The target is a DUF488 domain-containing protein.

Target sequence: MTKPPFPASHLRVKRAYEPAASDDGTRLLVDRLWPRGLSRDKADVSDWLKDIAPSTALRQWFGHDPDRWAEFQHRYEIELQQHPSELERIRALAKKQTVTLVYGAHDELHNNAVALRNFLLRGKAGRSAIQKD

Starting binder: SSEEEEAEITAQAIELIREIYSLIANNPGALSHSHSPEDRRARAYLIEMIEHLIDLLKELIELRRARQQ

Backbone model:
Amino acid sequence: MTKPPFPASHLRVKRAYEPAASDDGTRLLVDRLWPRGLSRDKADVSDWLKDIAPSTALRQWFGHDPDRWAEFQHRYEIELQQHPSELERIRALAKKQTVTLVYGAHDELHNNAVALRNFLLRGKAGRSAIQKD
Amino acid sequence: SSEEEEAEITAQAIELIREIYSLIANNPGALSHSHSPEDRRARAYLIEMIEHLIDLLKELIELRRARQQ
């Protein structure tokens, strides 16, 4: 059994301010607040999953500090465990098609969408964990 | 609809106000002239959030003007 439960290429991340493209597939905004200065038409998101975003306290603690990236991911994973239906929804979509997690942060490497993608690909929420039997 | 857009922008403004409150509560030096790096970063973030709130309020004003035309 390979991990994750869907092809990794089906789950992408893209900054909200980059133009939407048809090969983005289903576009899901994963920020708590709508990206500043971006119209609904330009964003072209299929849905806004604001409840899956990191808590305000966690985001402010992180402050986009790369030295805190590993700990941010750990704490965010704990929060994500409170949203199993949203996680399963994303995984189910990614099984069938491309899903692009859309985010507003400037740092393209250390942001909530990247952390969410990393978590979803690992199957930590009870799917196909890599284990020796 | 314009009414749904106004409601959503209002909800975002309220959430942003909660974020501003949380930042100030956790970083009271953001309201002072402190030169510490932590207080400088919190102050910059506070200013950014206030500017964002102003943008939301401007958008709300424009939506209301469009409804009256």

All structures and binding changes described here come from computational predictions, not measurements.

## Candidate 1

Does alanine in place of the binder's Gln12 enhance affinity, reduce it or make no difference?

Prediction: It reduces affinity. Gln12 hydrogen-bonds to the backbone of target Trp34 and rests against target Trp48. Alanine's methyl group cannot make that bond, which may be why the candidate has no reliable placement. The starting design remains the incumbent.

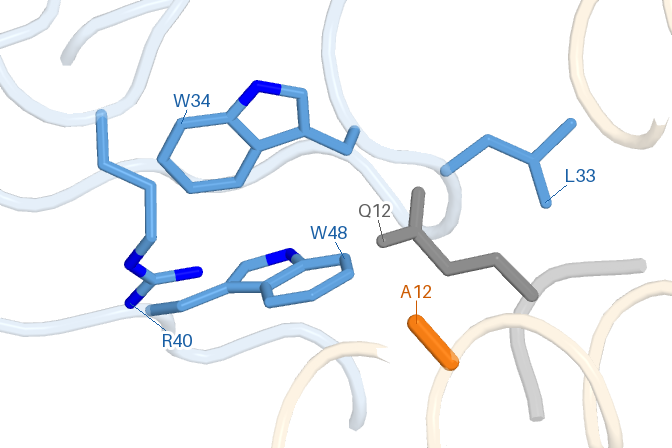
Alanine (orange) in place of binder Gln12 (gray), with target Leu33, Trp34, Arg40 and Trp48 in blue. Dashes in these pictures mark polar contacts in a single prediction; the text goes by what most predictions agree on, which may be fewer bonds.

## Candidate 2

How do aspartate in place of binder Glu15 and histidine in place of Leu23 change binding?

Prediction: They erode it. In the incumbent, Glu15 lies against target Arg32 and Leu33, and Leu23 against target Gln60. A shorter acid and a polar ring may fit these spots less well, but the candidate's position is too uncertain to tell. Neither edit is kept.

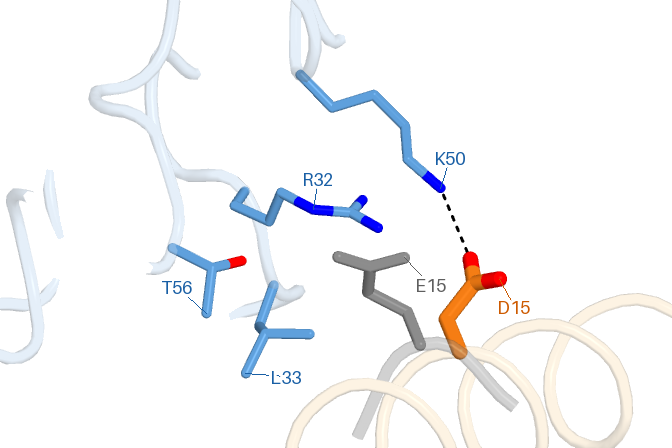
Aspartate in place of binder Glu15, with target Arg32, Leu33, Lys50 and Thr56.

## Candidate 3

Do tyrosine in place of binder Leu23 and leucine in place of Glu51 leave binding intact?

Prediction: Yes, essentially untouched. Tyr23 still meets target Gln60, while Leu51 trades a salt bridge with target Arg36 for simple packing. Elsewhere, binder Glu19 gains a hydrogen bond to target Thr56 and binder Tyr45 loses one to target Arg59. Gains and losses may cancel, and the incumbent stays.

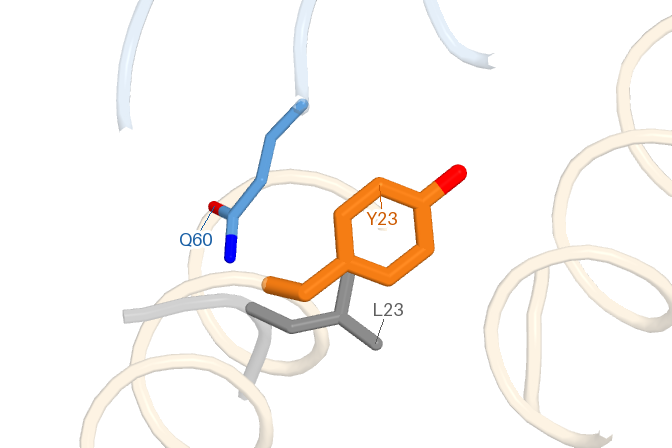
Tyrosine in place of binder Leu23, with target Gln60.

## Candidate 4

Is affinity higher, lower or unchanged with glycine in place of binder Glu19, tyrosine in place of Leu23 and glutamate in place of Met49?

Prediction: Higher. Glycine gives up Glu19's salt bridge to target Arg59, but Glu49 supplies one from the second helix, where methionine only grazed target Gln60. Tyr23 maintains the packing against Gln60. Position 49 may be the better place for Arg59's partner, though no edit can be credited alone. All three carry forward.

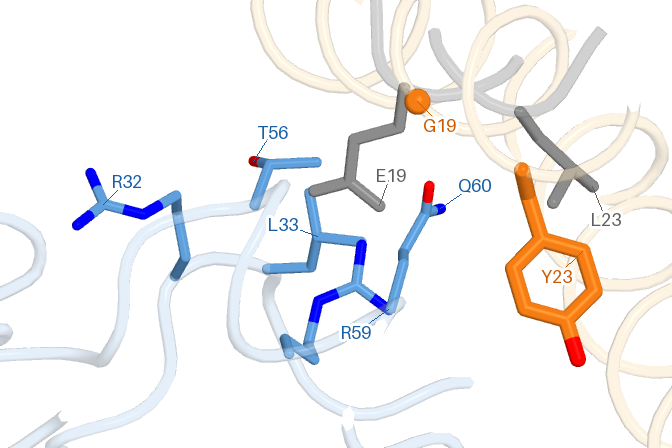
Glycine in place of binder Glu19 and tyrosine in place of Leu23, with target Thr56, Arg59 and Gln60.

## Candidate 5

What happens to binding with isoleucine in place of both Gln12 and Glu51 in the binder?

Prediction: It weakens sharply, and no dependable complex emerges. Isoleucine can reproduce neither Gln12's hydrogen bond to the backbone of target Trp34 nor Glu51's salt bridge with target Arg36. Together with candidate 1, this suggests a need for glutamine's amide at position 12. Both edits are dropped.

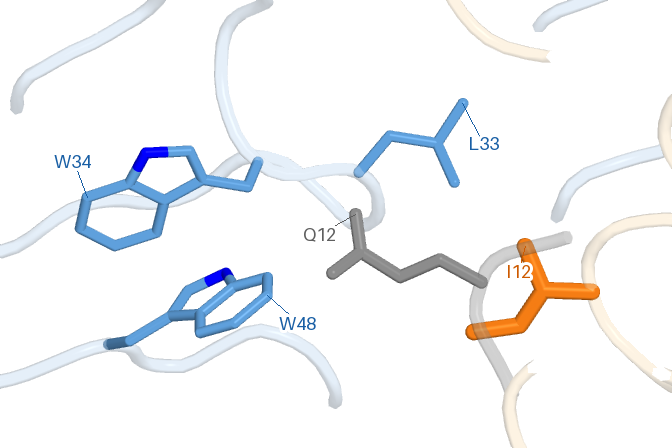
Isoleucine in place of binder Gln12, with target Leu33, Trp34 and Trp48.

## Candidate 6

Does binding hold up with aspartate in place of binder Glu48 and leucine in place of Glu49?

Prediction: No, it is impaired. Position 48 only brushes the target before and after. The likelier cause is uncharged Leu49, which forfeits the salt bridge to target Arg59; binder Tyr45 also loses its hydrogen bond to that arginine. The incumbent stands.

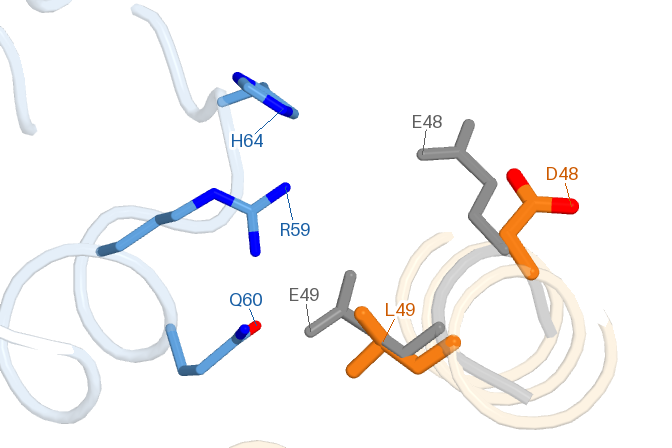
Leucine in place of binder Glu49 and aspartate in place of Glu48, with target Arg59, Gln60 and His64.

## Candidate 7

Is leucine in place of binder Tyr45 affinity-enhancing, affinity-reducing or neutral?

Prediction: Affinity-enhancing. Leucine keeps the packing against target Gln60 and Gly63, while shedding tyrosine's contact with target His64 and hydrogen bond to target Arg59. With binder Glu49 already pairing with that arginine, a smaller nonpolar side chain may fit better, although no new contact explains the gain. Leu45 is kept.

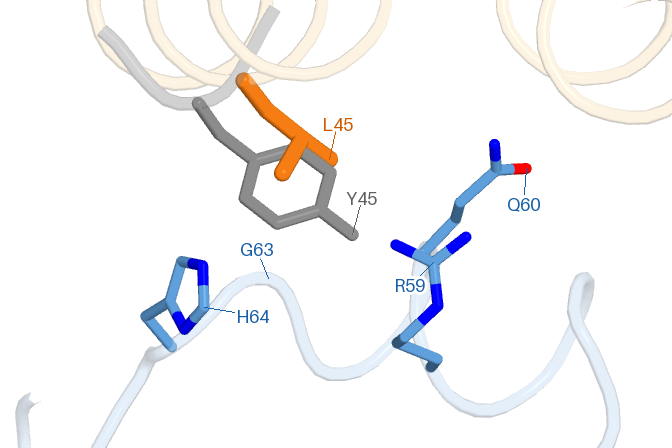
Leucine in place of binder Tyr45, with target Arg59, Gln60, Gly63 and His64.

## Candidate 8

How does binding respond to tyrosine in place of binder Glu48 and aspartate in place of His52?

Prediction: It erodes badly, leaving the binder's placement uncertain. In the incumbent, Glu48 hydrogen-bonds to target His64, and His52 sits against target Leu33 and Arg36. Aspartate might seem a good partner for arginine, but it lacks the ring's packing surface. Either edit could be responsible, and neither is kept.

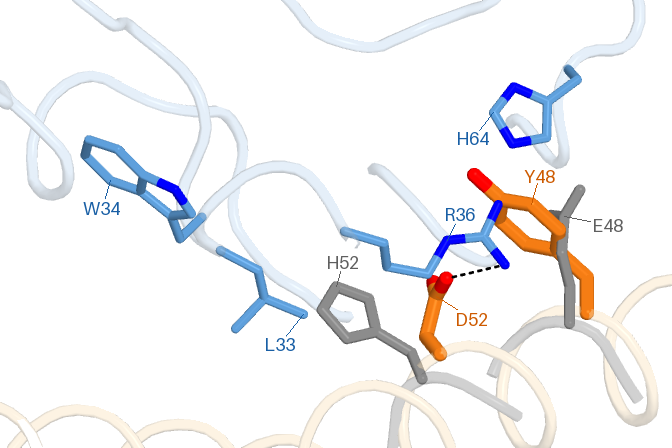
Aspartate in place of binder His52 and tyrosine in place of Glu48, with target Leu33, Trp34, Arg36 and His64.

## Candidate 9

Is binding preserved with threonine in place of binder Ile9 and alanine in place of Glu62?

Prediction: Yes, and it improves. Neither position touches the target consistently, before or after. Binder Arg41, however, gains hydrogen bonds to the backbone of target Trp61 and Phe62, despite nearing the like charge of target Arg68. The benefit appears indirect, and both edits join the incumbent.

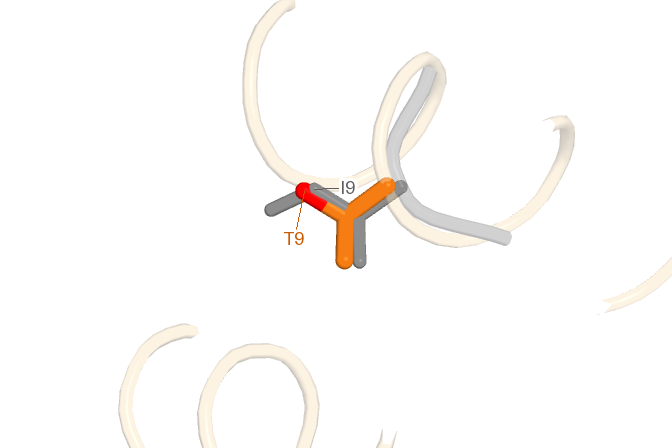
Threonine in place of binder Ile9, with no target residue near enough to draw.

## Candidate 10

Do glutamate in place of binder Ala11 and leucine in place of Glu51 raise affinity, lower it or leave it alone?

Prediction: They lower it greatly. Glu11 just reaches target Lys50, where alanine had no regular contact, and position 51 only skims target Arg36 in either form. Binder Arg41 loses its bond to the backbone of target Trp61, but these changes hardly explain so large a drop. The incumbent stays.

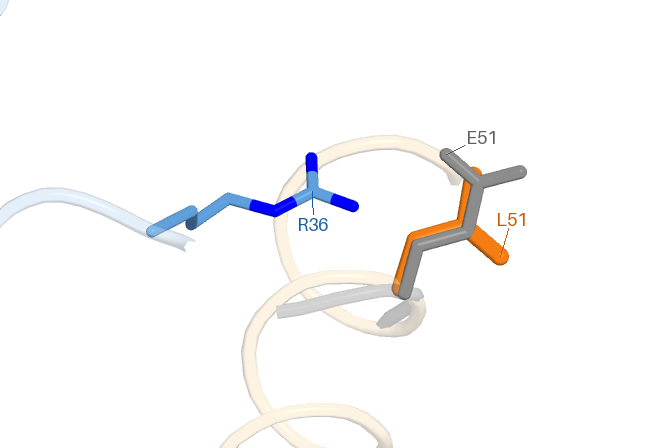
Leucine in place of binder Glu51, with target Arg36.

## Candidate 11

What do phenylalanine in place of binder Tyr23 and tyrosine in place of Leu45 do to binding?

Prediction: They weaken it severely. Phe23 still leans on target Gln60, and Tyr45 recovers its hydrogen bond to target Arg59. Yet binder Arg41 loses its bonds to the backbone of target Trp61 and Phe62, perhaps because the bulky tyrosine one helical turn away displaces it. Both edits are discarded.

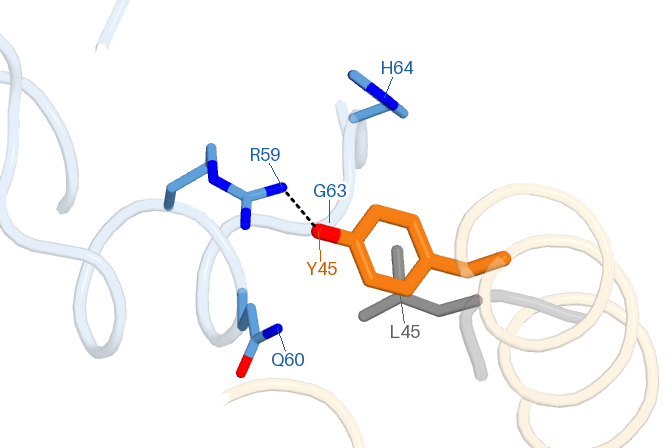
Tyrosine in place of binder Leu45, with target Arg59, Gln60, Gly63 and His64.

## Candidate 12

Does binding survive leucine in place of binder Ile47 and threonine in place of Leu56?

Prediction: Yes, and it strengthens. Neither position has a lasting target contact, but the first helix's contacts shift. Binder Glu8 switches its salt bridge from target Lys50 to Arg40, which binder Glu5 now also touches, and binder Gln12 packs against target Trp34 instead of Trp48. Altered packing within the binder may be the cause. Both edits carry forward.

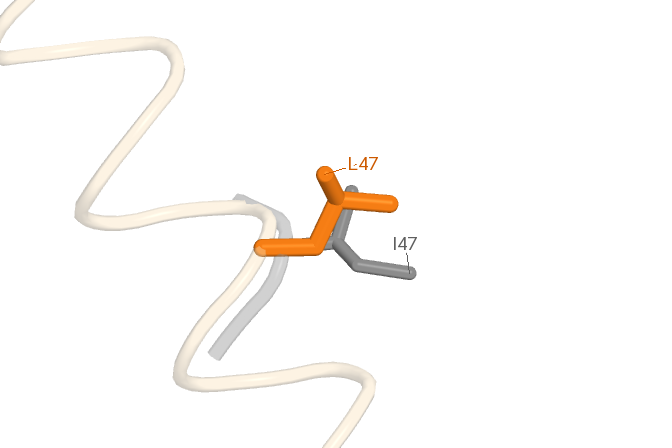
Leucine in place of binder Ile47, with no target residue within drawing range.

## Candidate 13

Is affinity enhanced, reduced or unchanged by threonine in place of binder Ile17 and alanine in place of Gln68?

Prediction: Greatly reduced, with no trustworthy bound arrangement. Neither original residue steadily engages the target, so contacts offer no explanation. A small polar residue at position 17 might loosen the binder's own fold. The incumbent is retained.

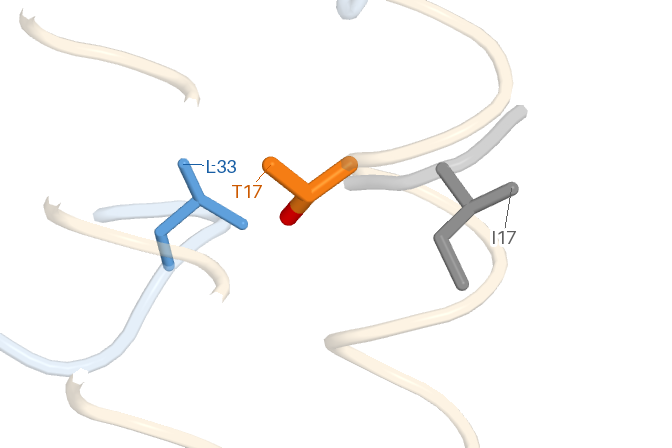
Threonine in place of binder Ile17, overlaid on the earlier design's pose, with target Leu33.

## Candidate 14

How does asparagine in place of binder Ser2 affect binding?

Prediction: It erodes binding steeply, and the binder sits differently on the target. Neither serine nor asparagine makes a persistent contact, so the reason is unclear. Ser2 stays.

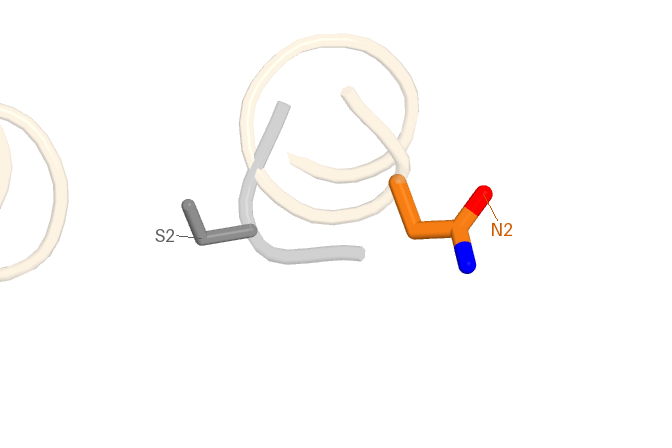
Asparagine in place of binder Ser2, with the old binder overlaid on the new pose and no target residue close enough to show.

## Candidate 15

Does binding stay intact with alanine in place of binder Glu3, glutamate in place of Ala11 and glycine in place of Ser34?

Prediction: No, it is badly impaired. The pose changes, though none of these sites, two in the first helix and one in the loop, holds a target contact before or after. Glu11 also appears in candidate 10, but is never tested alone. No edit is kept.

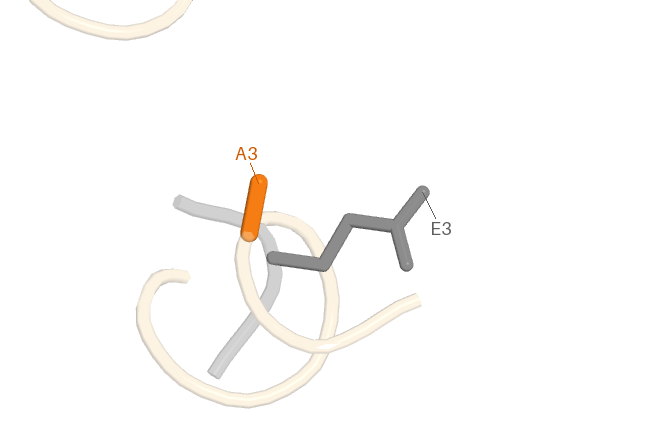
Alanine in place of binder Glu3, with the old binder overlaid on the new pose and no target residue in range.

## Candidate 16

Does affinity rise, fall or hold with aspartate in place of binder Glu5 and glutamine in place of Glu48?

Prediction: It falls sharply. The shorter Asp5 scarcely reaches target Arg40, against which Glu5 packed. Gln48 loses the hydrogen bond to target His64 and only grazes target Arg36. Length may matter at one site and charge at the other, but their effects cannot be separated. The incumbent remains.

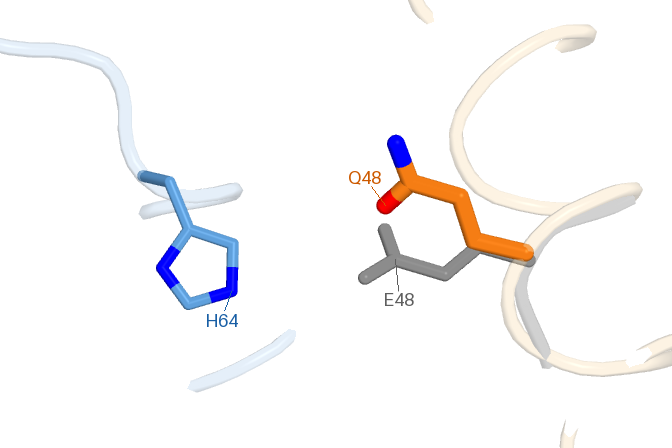
Glutamine in place of binder Glu48, with target His64.

## Candidate 17

How is binding altered by serine in place of binder Glu38, leucine in place of Glu51 and alanine in place of Ile61?

Prediction: It becomes much weaker, and the binder cannot be placed with confidence. Of the three original residues, only Glu51 regularly contacts the target, through a salt bridge with Arg36. Its loss may contribute, but candidate 3 tolerated Leu51, so the other edits or the changed surroundings may matter too. All three are dropped.

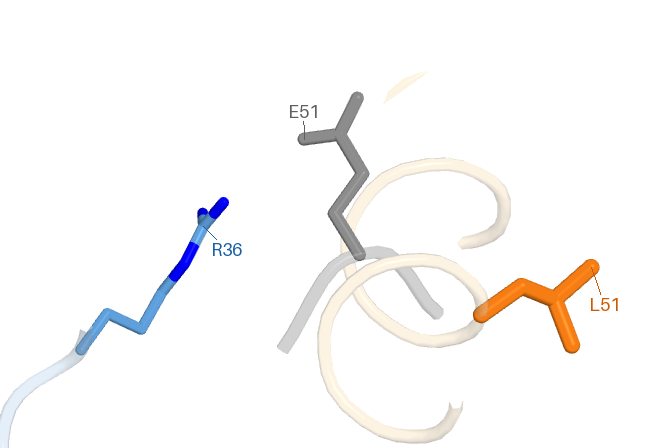
Leucine in place of binder Glu51, overlaid on the earlier design's pose, with target Arg36.

## What does this target want from a binder?

The best design is candidate 12, predicted to bind far better than the start. It carries Thr9, Gly19, Tyr23, Leu45, Leu47, Glu49, Thr56 and Ala62.

Final binder: SSEEEEAETTAQAIELIRGIYSYIANNPGALSHSHSPEDRRARALLLEEIEHLIDTLKELIALRRARQQ

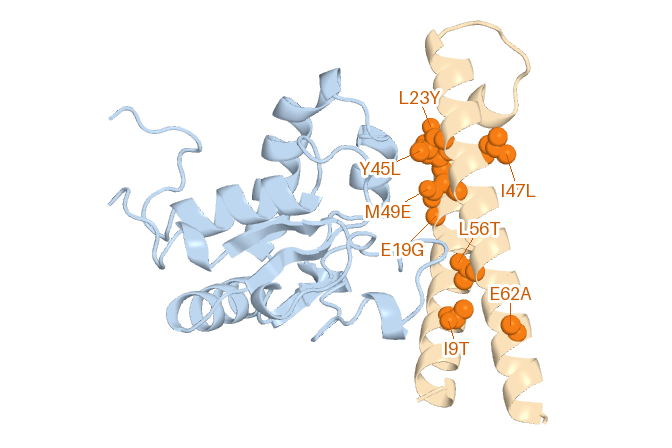
The final complex, with the target pale blue, the binder pale orange and side chains that differ from the start as orange spheres.

The predictions favor acidic side chains facing the target's positive charges. Binder Glu8 pairs with target Arg40, Glu15 with target Arg32 and Lys50, Glu49 with target Arg59, and Glu51 and Asp55 with target Arg36.

They also favor hydrogen-bond donors that reach the target's backbone: binder Gln12 and His52 at target Trp34, and binder Arg41 at target Trp61 and Phe62. Glutamate suits binder positions 5 and 48, beside target Arg40 and His64 respectively. Around target Gln60, the preferred binder combination is Gly19, Tyr23 and Leu45.

Among these interface positions, single edits support only glutamine over alanine at 12 and leucine over tyrosine at 45; the rest is inferred from combined edits and modelled contacts. The predictions generally disfavor shortening the interface glutamates or replacing polar contacts with nonpolar side chains. They also counsel care away from the interface, where edits accompany both gains and large losses in expected affinity.